User: The target is 60S ribosomal protein L22.

Target sequence: MAPTTARSAKNRQQKVTKKYIINASQPANDKIFDVSAFEKFLHDRIKVEGRVGNLGESVQISQVGDGKIEVITHIPFSGRYLKYLTKKFLKKQQLRDWLRVVSASKGVYELRFYNIVQDEAEEDDE

Starting minibinder: GLEEEIVRLEEEKQALRRERRGYMELRDRYQKDGSPEARVKDAETYVKMVAALQRFLAVVKRLEEVRAMLQ

In silico complex, binder last:
């Protein structure tokens, strides 16, 4: 049962438009990261209404600039979900030991080689 | 044969992972030093690390191909 009316008074689902950037410019320029394969992976793996491959106009994925992926969402969508999928792609491509996903700012993620210069936002994906 | 190639490629793959660790340790030291000389060495180490990763990816691709041939 999917009662859309049960939530109309307190918790209406609203269109929420957000923009995310995944910056893979450096590894793409070094030819170690395939931006087009990553774009396809996101297109195939992001779930909309519980279904993969169902982006429609709810989630728009495009390449912008030099090796950046822009994800524009018109549905509830978390940056953590995008970061998770990015890490999953790195693992699939055998890149997880070499690259990590760093939150550069809100909604902006960057792929970096493991960098031991001091960084407060270091994540351990083990 | 193909099985022998898999063994050799797996050994090369592990050697490249060890190279990666070595390059990361060197880059950490050079970045903490910060001198002009250390910055040059860091840039040189970066180039070597990229080359090692490119070779690592080629080895991974070849392993996938060889294993598919044995199915």

All structures and binding effects here are computed, not measured.

The first trial is V60I in the binder. What happens?

Expert: Predicted affinity is essentially unchanged. On helix 2, isoleucine rests against target Q94 just as valine does, while binder R17 loses its salt bridge to target D97. The starting design remains the template, the best so far on which each trial builds.

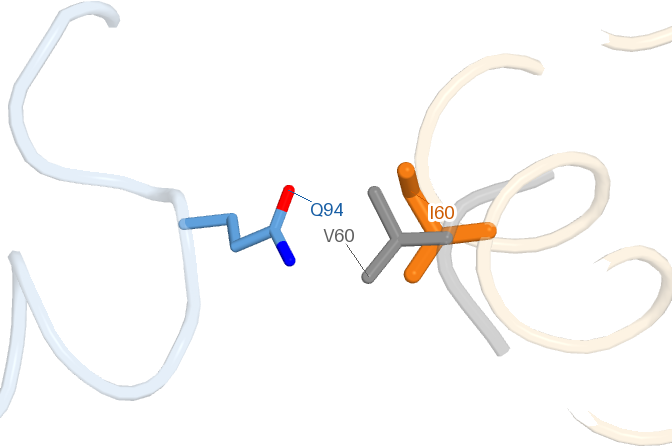
V60I beside target Q94, with the old side chain gray, the new one orange and target residues blue. These views use one predicted model apiece and draw its polar contacts as dashes; some don't hold up in repeat predictions, and the text doesn't count them.

User: What about K13R, on helix 1?

Expert: It is computed to be neutral. Both side chains are positively charged and neither makes lasting contact with the target, so K13 stays.

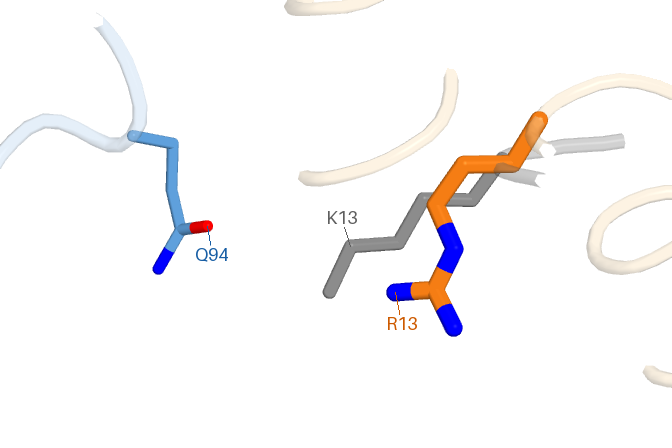
K13R with target Q94.

User: And M49Q, on helix 2?

Expert: M49Q is predicted to stabilize the complex and enters the template. Glutamine, similar in length to methionine but more polar, lies against the same target residue, F113. The binder's R17 salt bridge to target D97 disappears, so the contacts do not explain the gain.

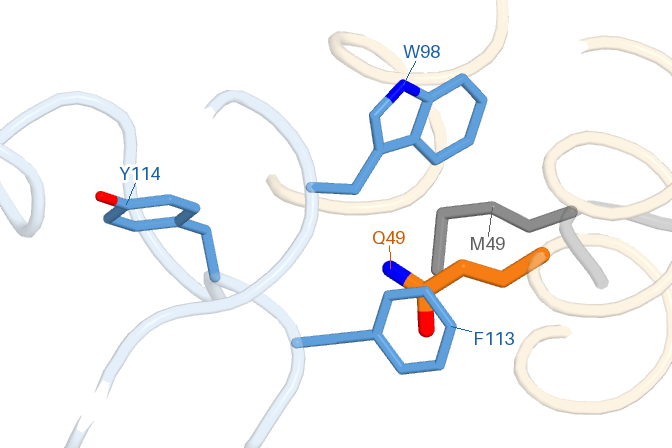
M49Q with target W98, F113 and Y114.

User: What does L57I+V60I do?

Expert: The pair is predicted to bind about as tightly as the template and is not kept. Position 57 still touches target I32 and L95, and position 60 target Q94. Binder L53 shifts from target L95 to L99, and binder Q31 loses a hydrogen bond to target N115.

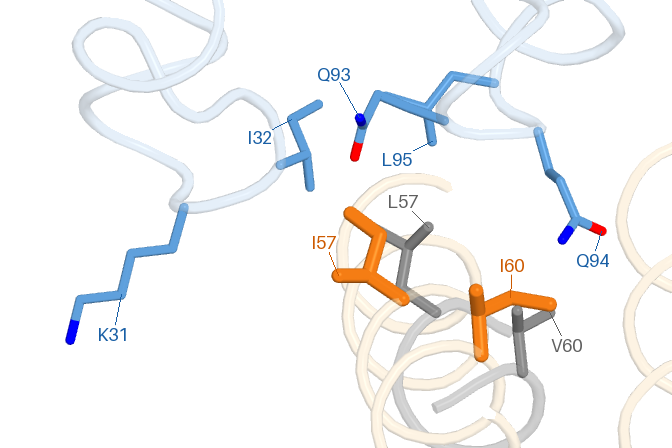
L57I+V60I with target K31, I32, Q93, Q94 and L95.

User: How does R17M+M24V+F56Y fare?

Expert: Predicted affinity increases, and this becomes the template. R17 has no stable contact by now, whereas methionine lies against target D97 and W98. V24 touches target I116 as well as Y114, and Y56 keeps the aromatic contact with target W98. Added nonpolar packing may outweigh binder R20's new closeness to the like-charged target R100, though no single substitution can be credited.

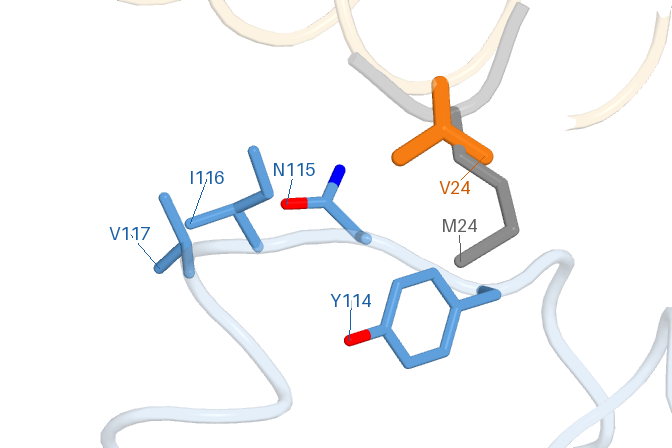
M24V with target Y114, N115, I116 and V117.

User: What happens with Y56G?

Expert: It brings a large predicted loss, with no reliable bound arrangement. Glycine removes the ring that rests on target W98 and also tends to weaken helices, so both packing and helix 2 itself may suffer. Y56 stays.

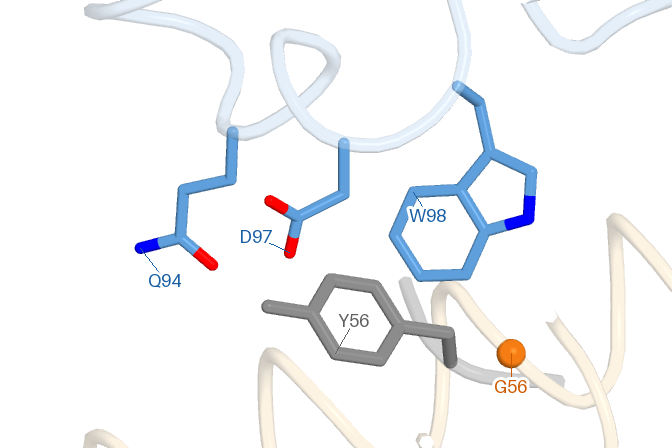
Y56G with target Q94, D97 and W98.

User: And L57I+V60I on the current template?

Expert: This time it is computed to be favorable and is carried forward. Here L57 touches only target L95, while I57 also reaches target I32. I60 stays on target Q94, which gains a hydrogen bond from binder E64. Binder L53 again moves from target L95 to L99, binder Q54 leaves target I32, and binder R20 is no longer close to target R100. The pair's value evidently depends on the surrounding sequence.

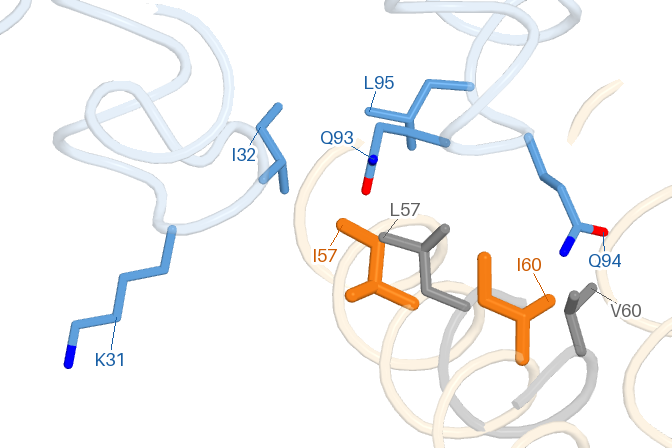
L57I+V60I with target K31, I32, Q93, Q94 and L95.

User: What about R20N+Y56D?

Expert: This is predicted to destabilize the complex greatly, and no dependable pose emerges. In the template, R20 hydrogen-bonds to the backbone of target D97, and both R20 and Y56 lie against target W98. Short polar side chains probably cover that tryptophan poorly. The template stands.

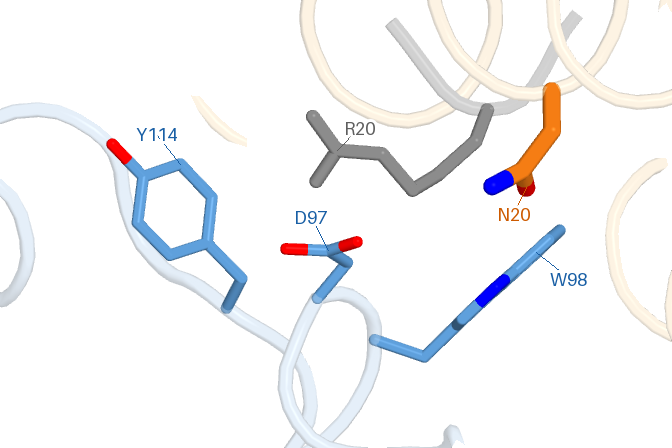
R20N overlaid on the template's pose, with target D97, W98 and Y114.

User: And Y56D+I57L?

Expert: The variant is predicted to bind far more weakly and is dropped, its placement on the target uncertain. Leucine at 57 serves in earlier templates, touching target L95 and at times I32. The likelier cause is therefore aspartate, which puts a charge where a ring meets target W98.

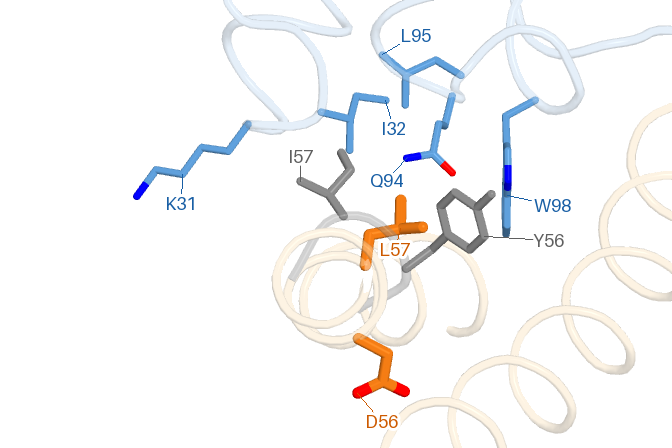
Y56D+I57L overlaid on the template's pose, with target K31, I32, Q94, L95 and W98.

User: What does K13Q+R20I+E64Q do?

Expert: Predicted affinity decreases sharply, so none is kept. I20 still touches target W98 but cannot supply arginine's hydrogen bond to the target D97 backbone. Q64 loses the bond to target Q94, although Q13 and the binder's Y56 form new ones to that residue. Binder M17, V50 and A52 also lose packing, suggesting a broadly loosened interface.

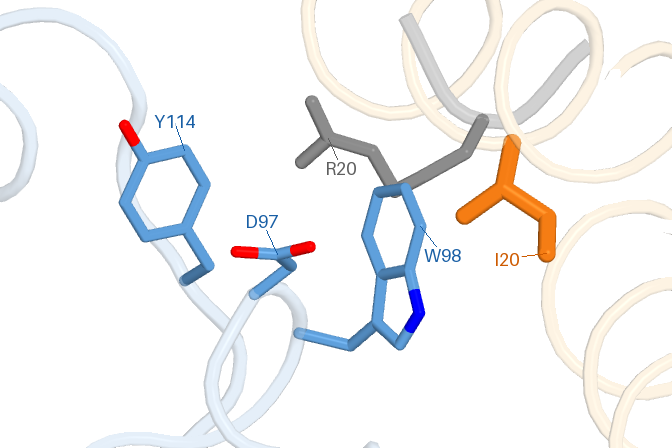
R20I with target D97, W98 and Y114.

User: How about R20Y+E25M?

Expert: It is computed to be highly unfavorable, with no trustworthy pose, and is set aside. Binder E25 has no persistent target contact to lose, which points to R20Y. A rigid ring may be unable to reproduce arginine's reach past target W98 to the D97 backbone.

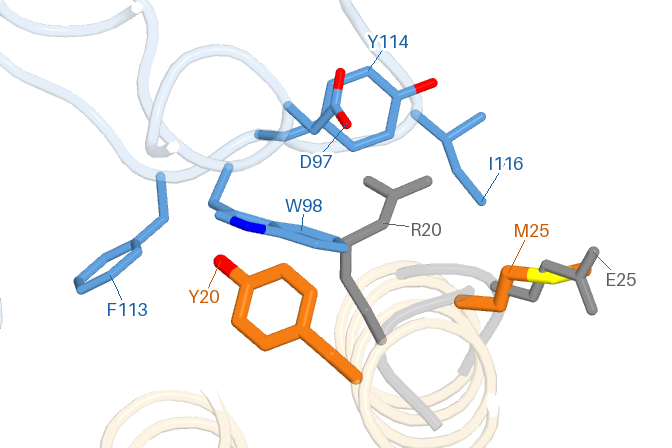
R20Y+E25M with target D97, W98, F113, Y114 and I116.

User: And Q49N+I57M?

Expert: The pair gives a predicted loss and is not adopted. N49 still meets target F113, and M57 still meets target I32 and L95. The shorter amide or more flexible methionine may fit less snugly, but the contacts do not settle it.

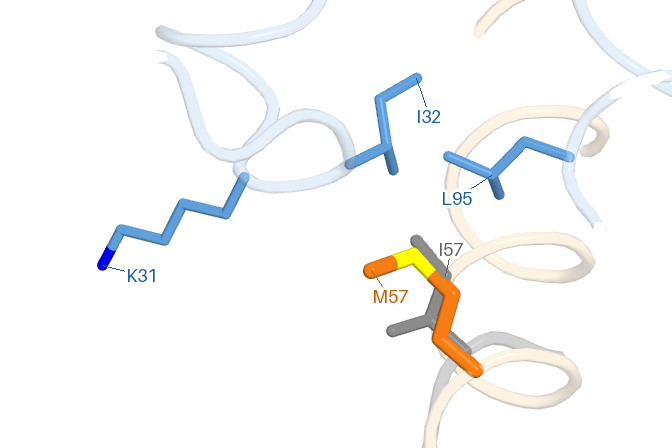
I57M with target K31, I32 and L95.

User: What comes of V24E+Q31A+Q49Y?

Expert: Together they are predicted to destabilize the complex substantially, and the template is retained. Valine sits against target Y114 and I116, whereas glutamate only grazes Y114 and the similarly charged D97, a plausible cost. A31 gives up a marginal contact with target N115. Y49 adds target W98 to F113, but the binder's L53 contact with target L99 and E64 bond to target Q94 vanish.

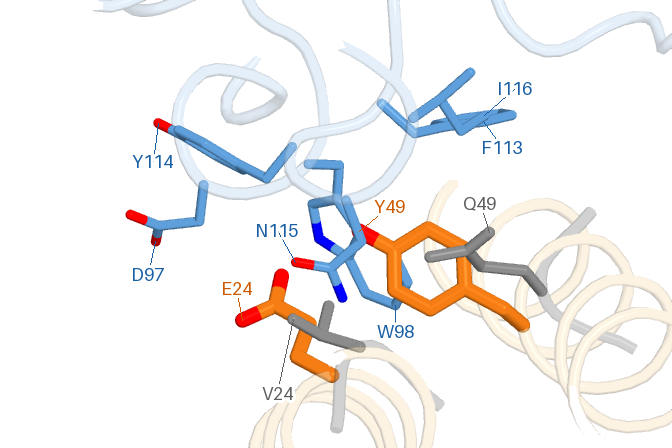
V24E and Q49Y with target D97, W98, F113, Y114, N115 and I116.

User: What about R20K+Y56F+I60V?

Expert: This variant is predicted to bind more weakly and is passed over. Lysine preserves arginine's contacts with target W98 and the D97 backbone, F56 touches target W98 and Q94, and V60 stays on Q94. Binder E64 loses its bond to target Q94. The retained contacts may be why the loss is smaller than in the other trials changing R20.

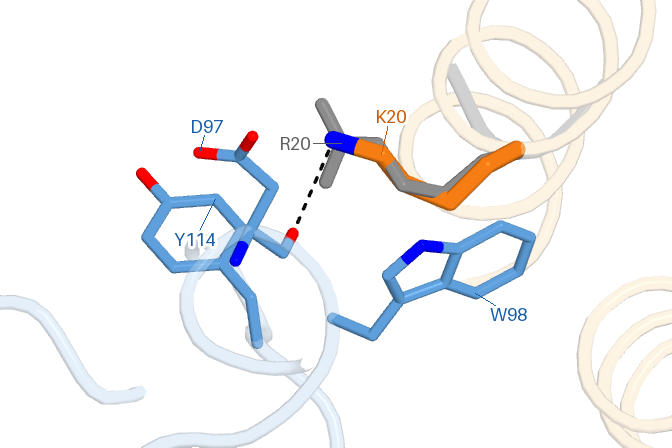
R20K with target D97, W98 and Y114.

User: And V24T+Y46H+L53E?

Expert: A large predicted loss rules it out, and the pose is unresolved. In the template, L53 nestles among target I32, W98, L99 and F113, where burying a charge should be costly. Histidine may also miss Y46's hydrogen bonds to target Q26 and D30, and threonine brings polarity against target Y114 and I116. Their shares cannot be separated.

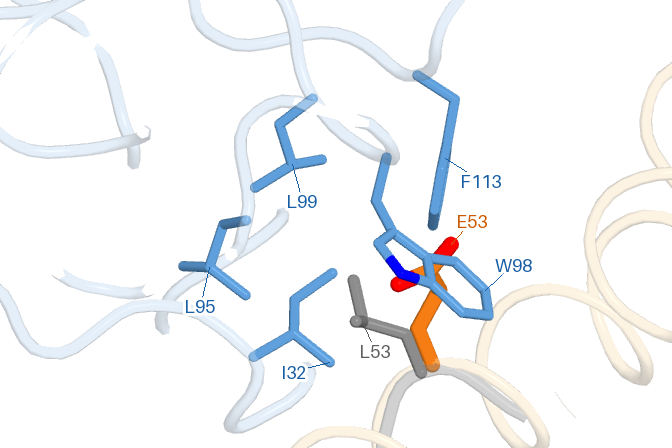
L53E overlaid on the template's pose, with target I32, L95, W98, L99 and F113.

User: How does R20M+V50R do?

Expert: Predicted affinity decreases markedly, so the template holds. R50 forms a salt bridge with target D30 but gives up valine's contact with target F113. M20 touches target W98 without bonding to the D97 backbone, and binder M17, A52 and L53 lose packing. The new charge pair and smaller gains nearby apparently cannot compensate.

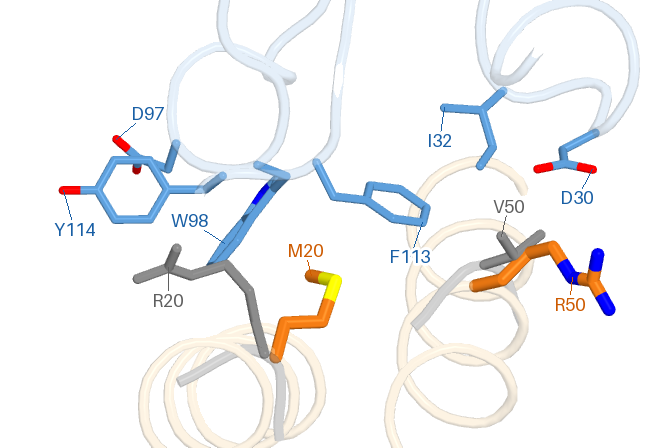
R20M+V50R with target D30, I32, D97, W98, F113 and Y114.

User: What about Q49V?

Expert: It is computed to be unfavorable, and Q49 stays. Valine still touches target F113, but binder L53 loses target L99, while binder Y56 gains a bond to the target Q94 backbone. Since glutamine outperforms methionine too, this position may suit a long, polar side chain.

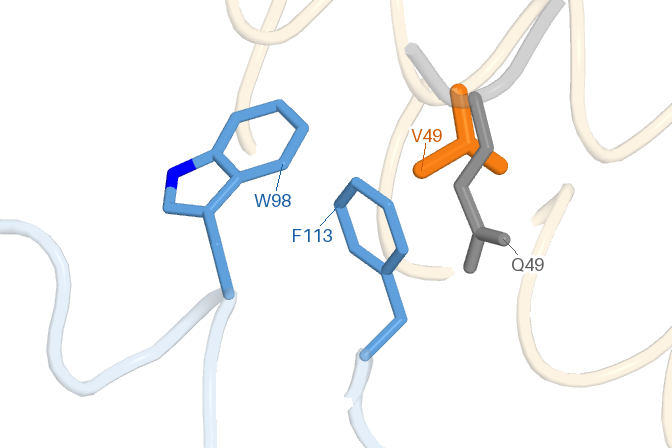
Q49V with target W98 and F113.

User: And V50I+Q54E?

Expert: The pair is predicted to bind much more weakly and is discarded. I50 keeps valine's contacts with target D30 and F113. Q54 hydrogen-bonds to the target D30 backbone, but glutamate lacks the amide donor and may be repelled by that aspartate, which it only brushes. Binder L53 also loses target L99, and binder E64 its bond to target Q94.

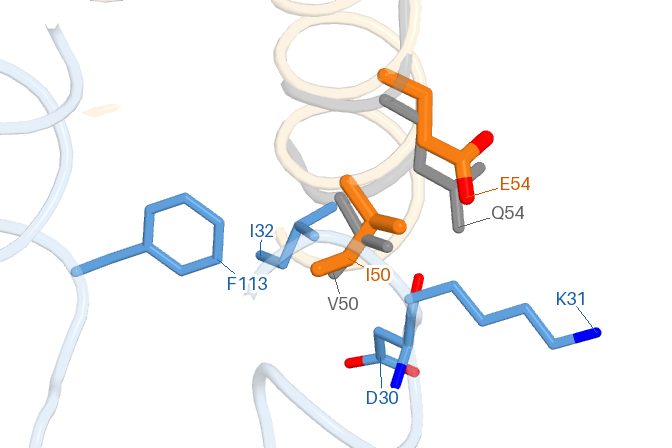
V50I+Q54E with target D30, K31, I32 and F113.

User: What happens with L16D+E25K+I57V?

Expert: The predicted loss is large, and the template is unchanged. D16 presses a charge against target W98, which leucine only skims, and K25 makes just a glancing contact with target I116. The smaller V57 keeps target I32 but loses L95. The binder's hydrogen bonds from Y46 to target Q26 and D30, and from E64 to target Q94, also disappear, so the cost may be spread widely.

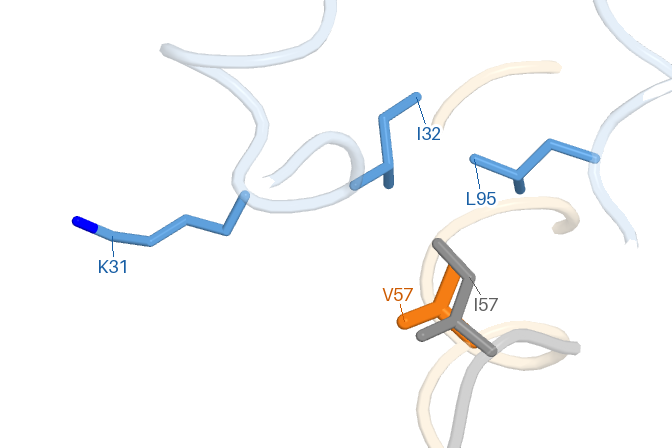
I57V with target K31, I32 and L95.

User: Which design is best overall?

Expert: It is the template carrying R17M+M24V+M49Q+F56Y+L57I+V60I. It is predicted to bind far more tightly than the start, with a confidently modelled interface.

Final sequence: GLEEEIVRLEEEKQALMRERRGYVELRDRYQKDGSPEARVKDAETYVKQVAALQRYIAVIKRLEEVRAMLQ

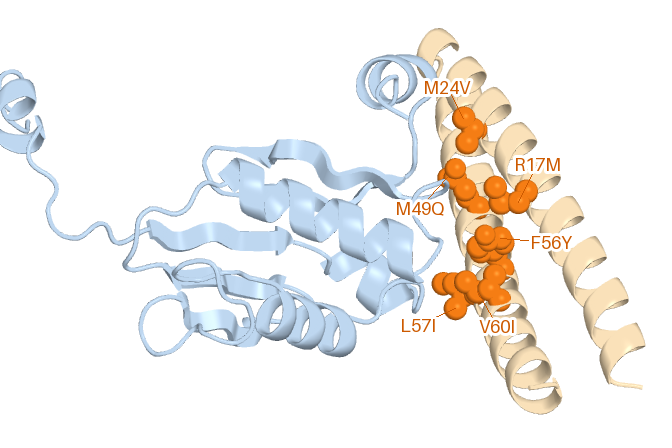
The final complex, with the target pale blue, the binder pale orange and side chains that differ from the start as orange spheres.

User: What does this target want from a binder?

Expert: The predictions favor a nonpolar center, with binder L53 among target I32, W98, L99 and F113. Around target W98 they favor an aromatic ring at binder position 56, along with M17 and A52. Compact hydrophobic binder residues complete the packing: V24 on target Y114 and I116, V50 on F113, I57 on I32 and L95, and I60 on Q94.

They also favor specific polar partners: binder R20 for the target D97 backbone, Y46 for target Q26 and D30, Q54 for the target D30 backbone, E64 for target Q94, and Q49 against target F113.

They disfavor glycine at binder position 56, valine at 49, replacing R20, and acidic residues at 16, 24, 53, 54 or 56. Only the first two of these are seen in isolation, so the rest are inferences from combined substitutions.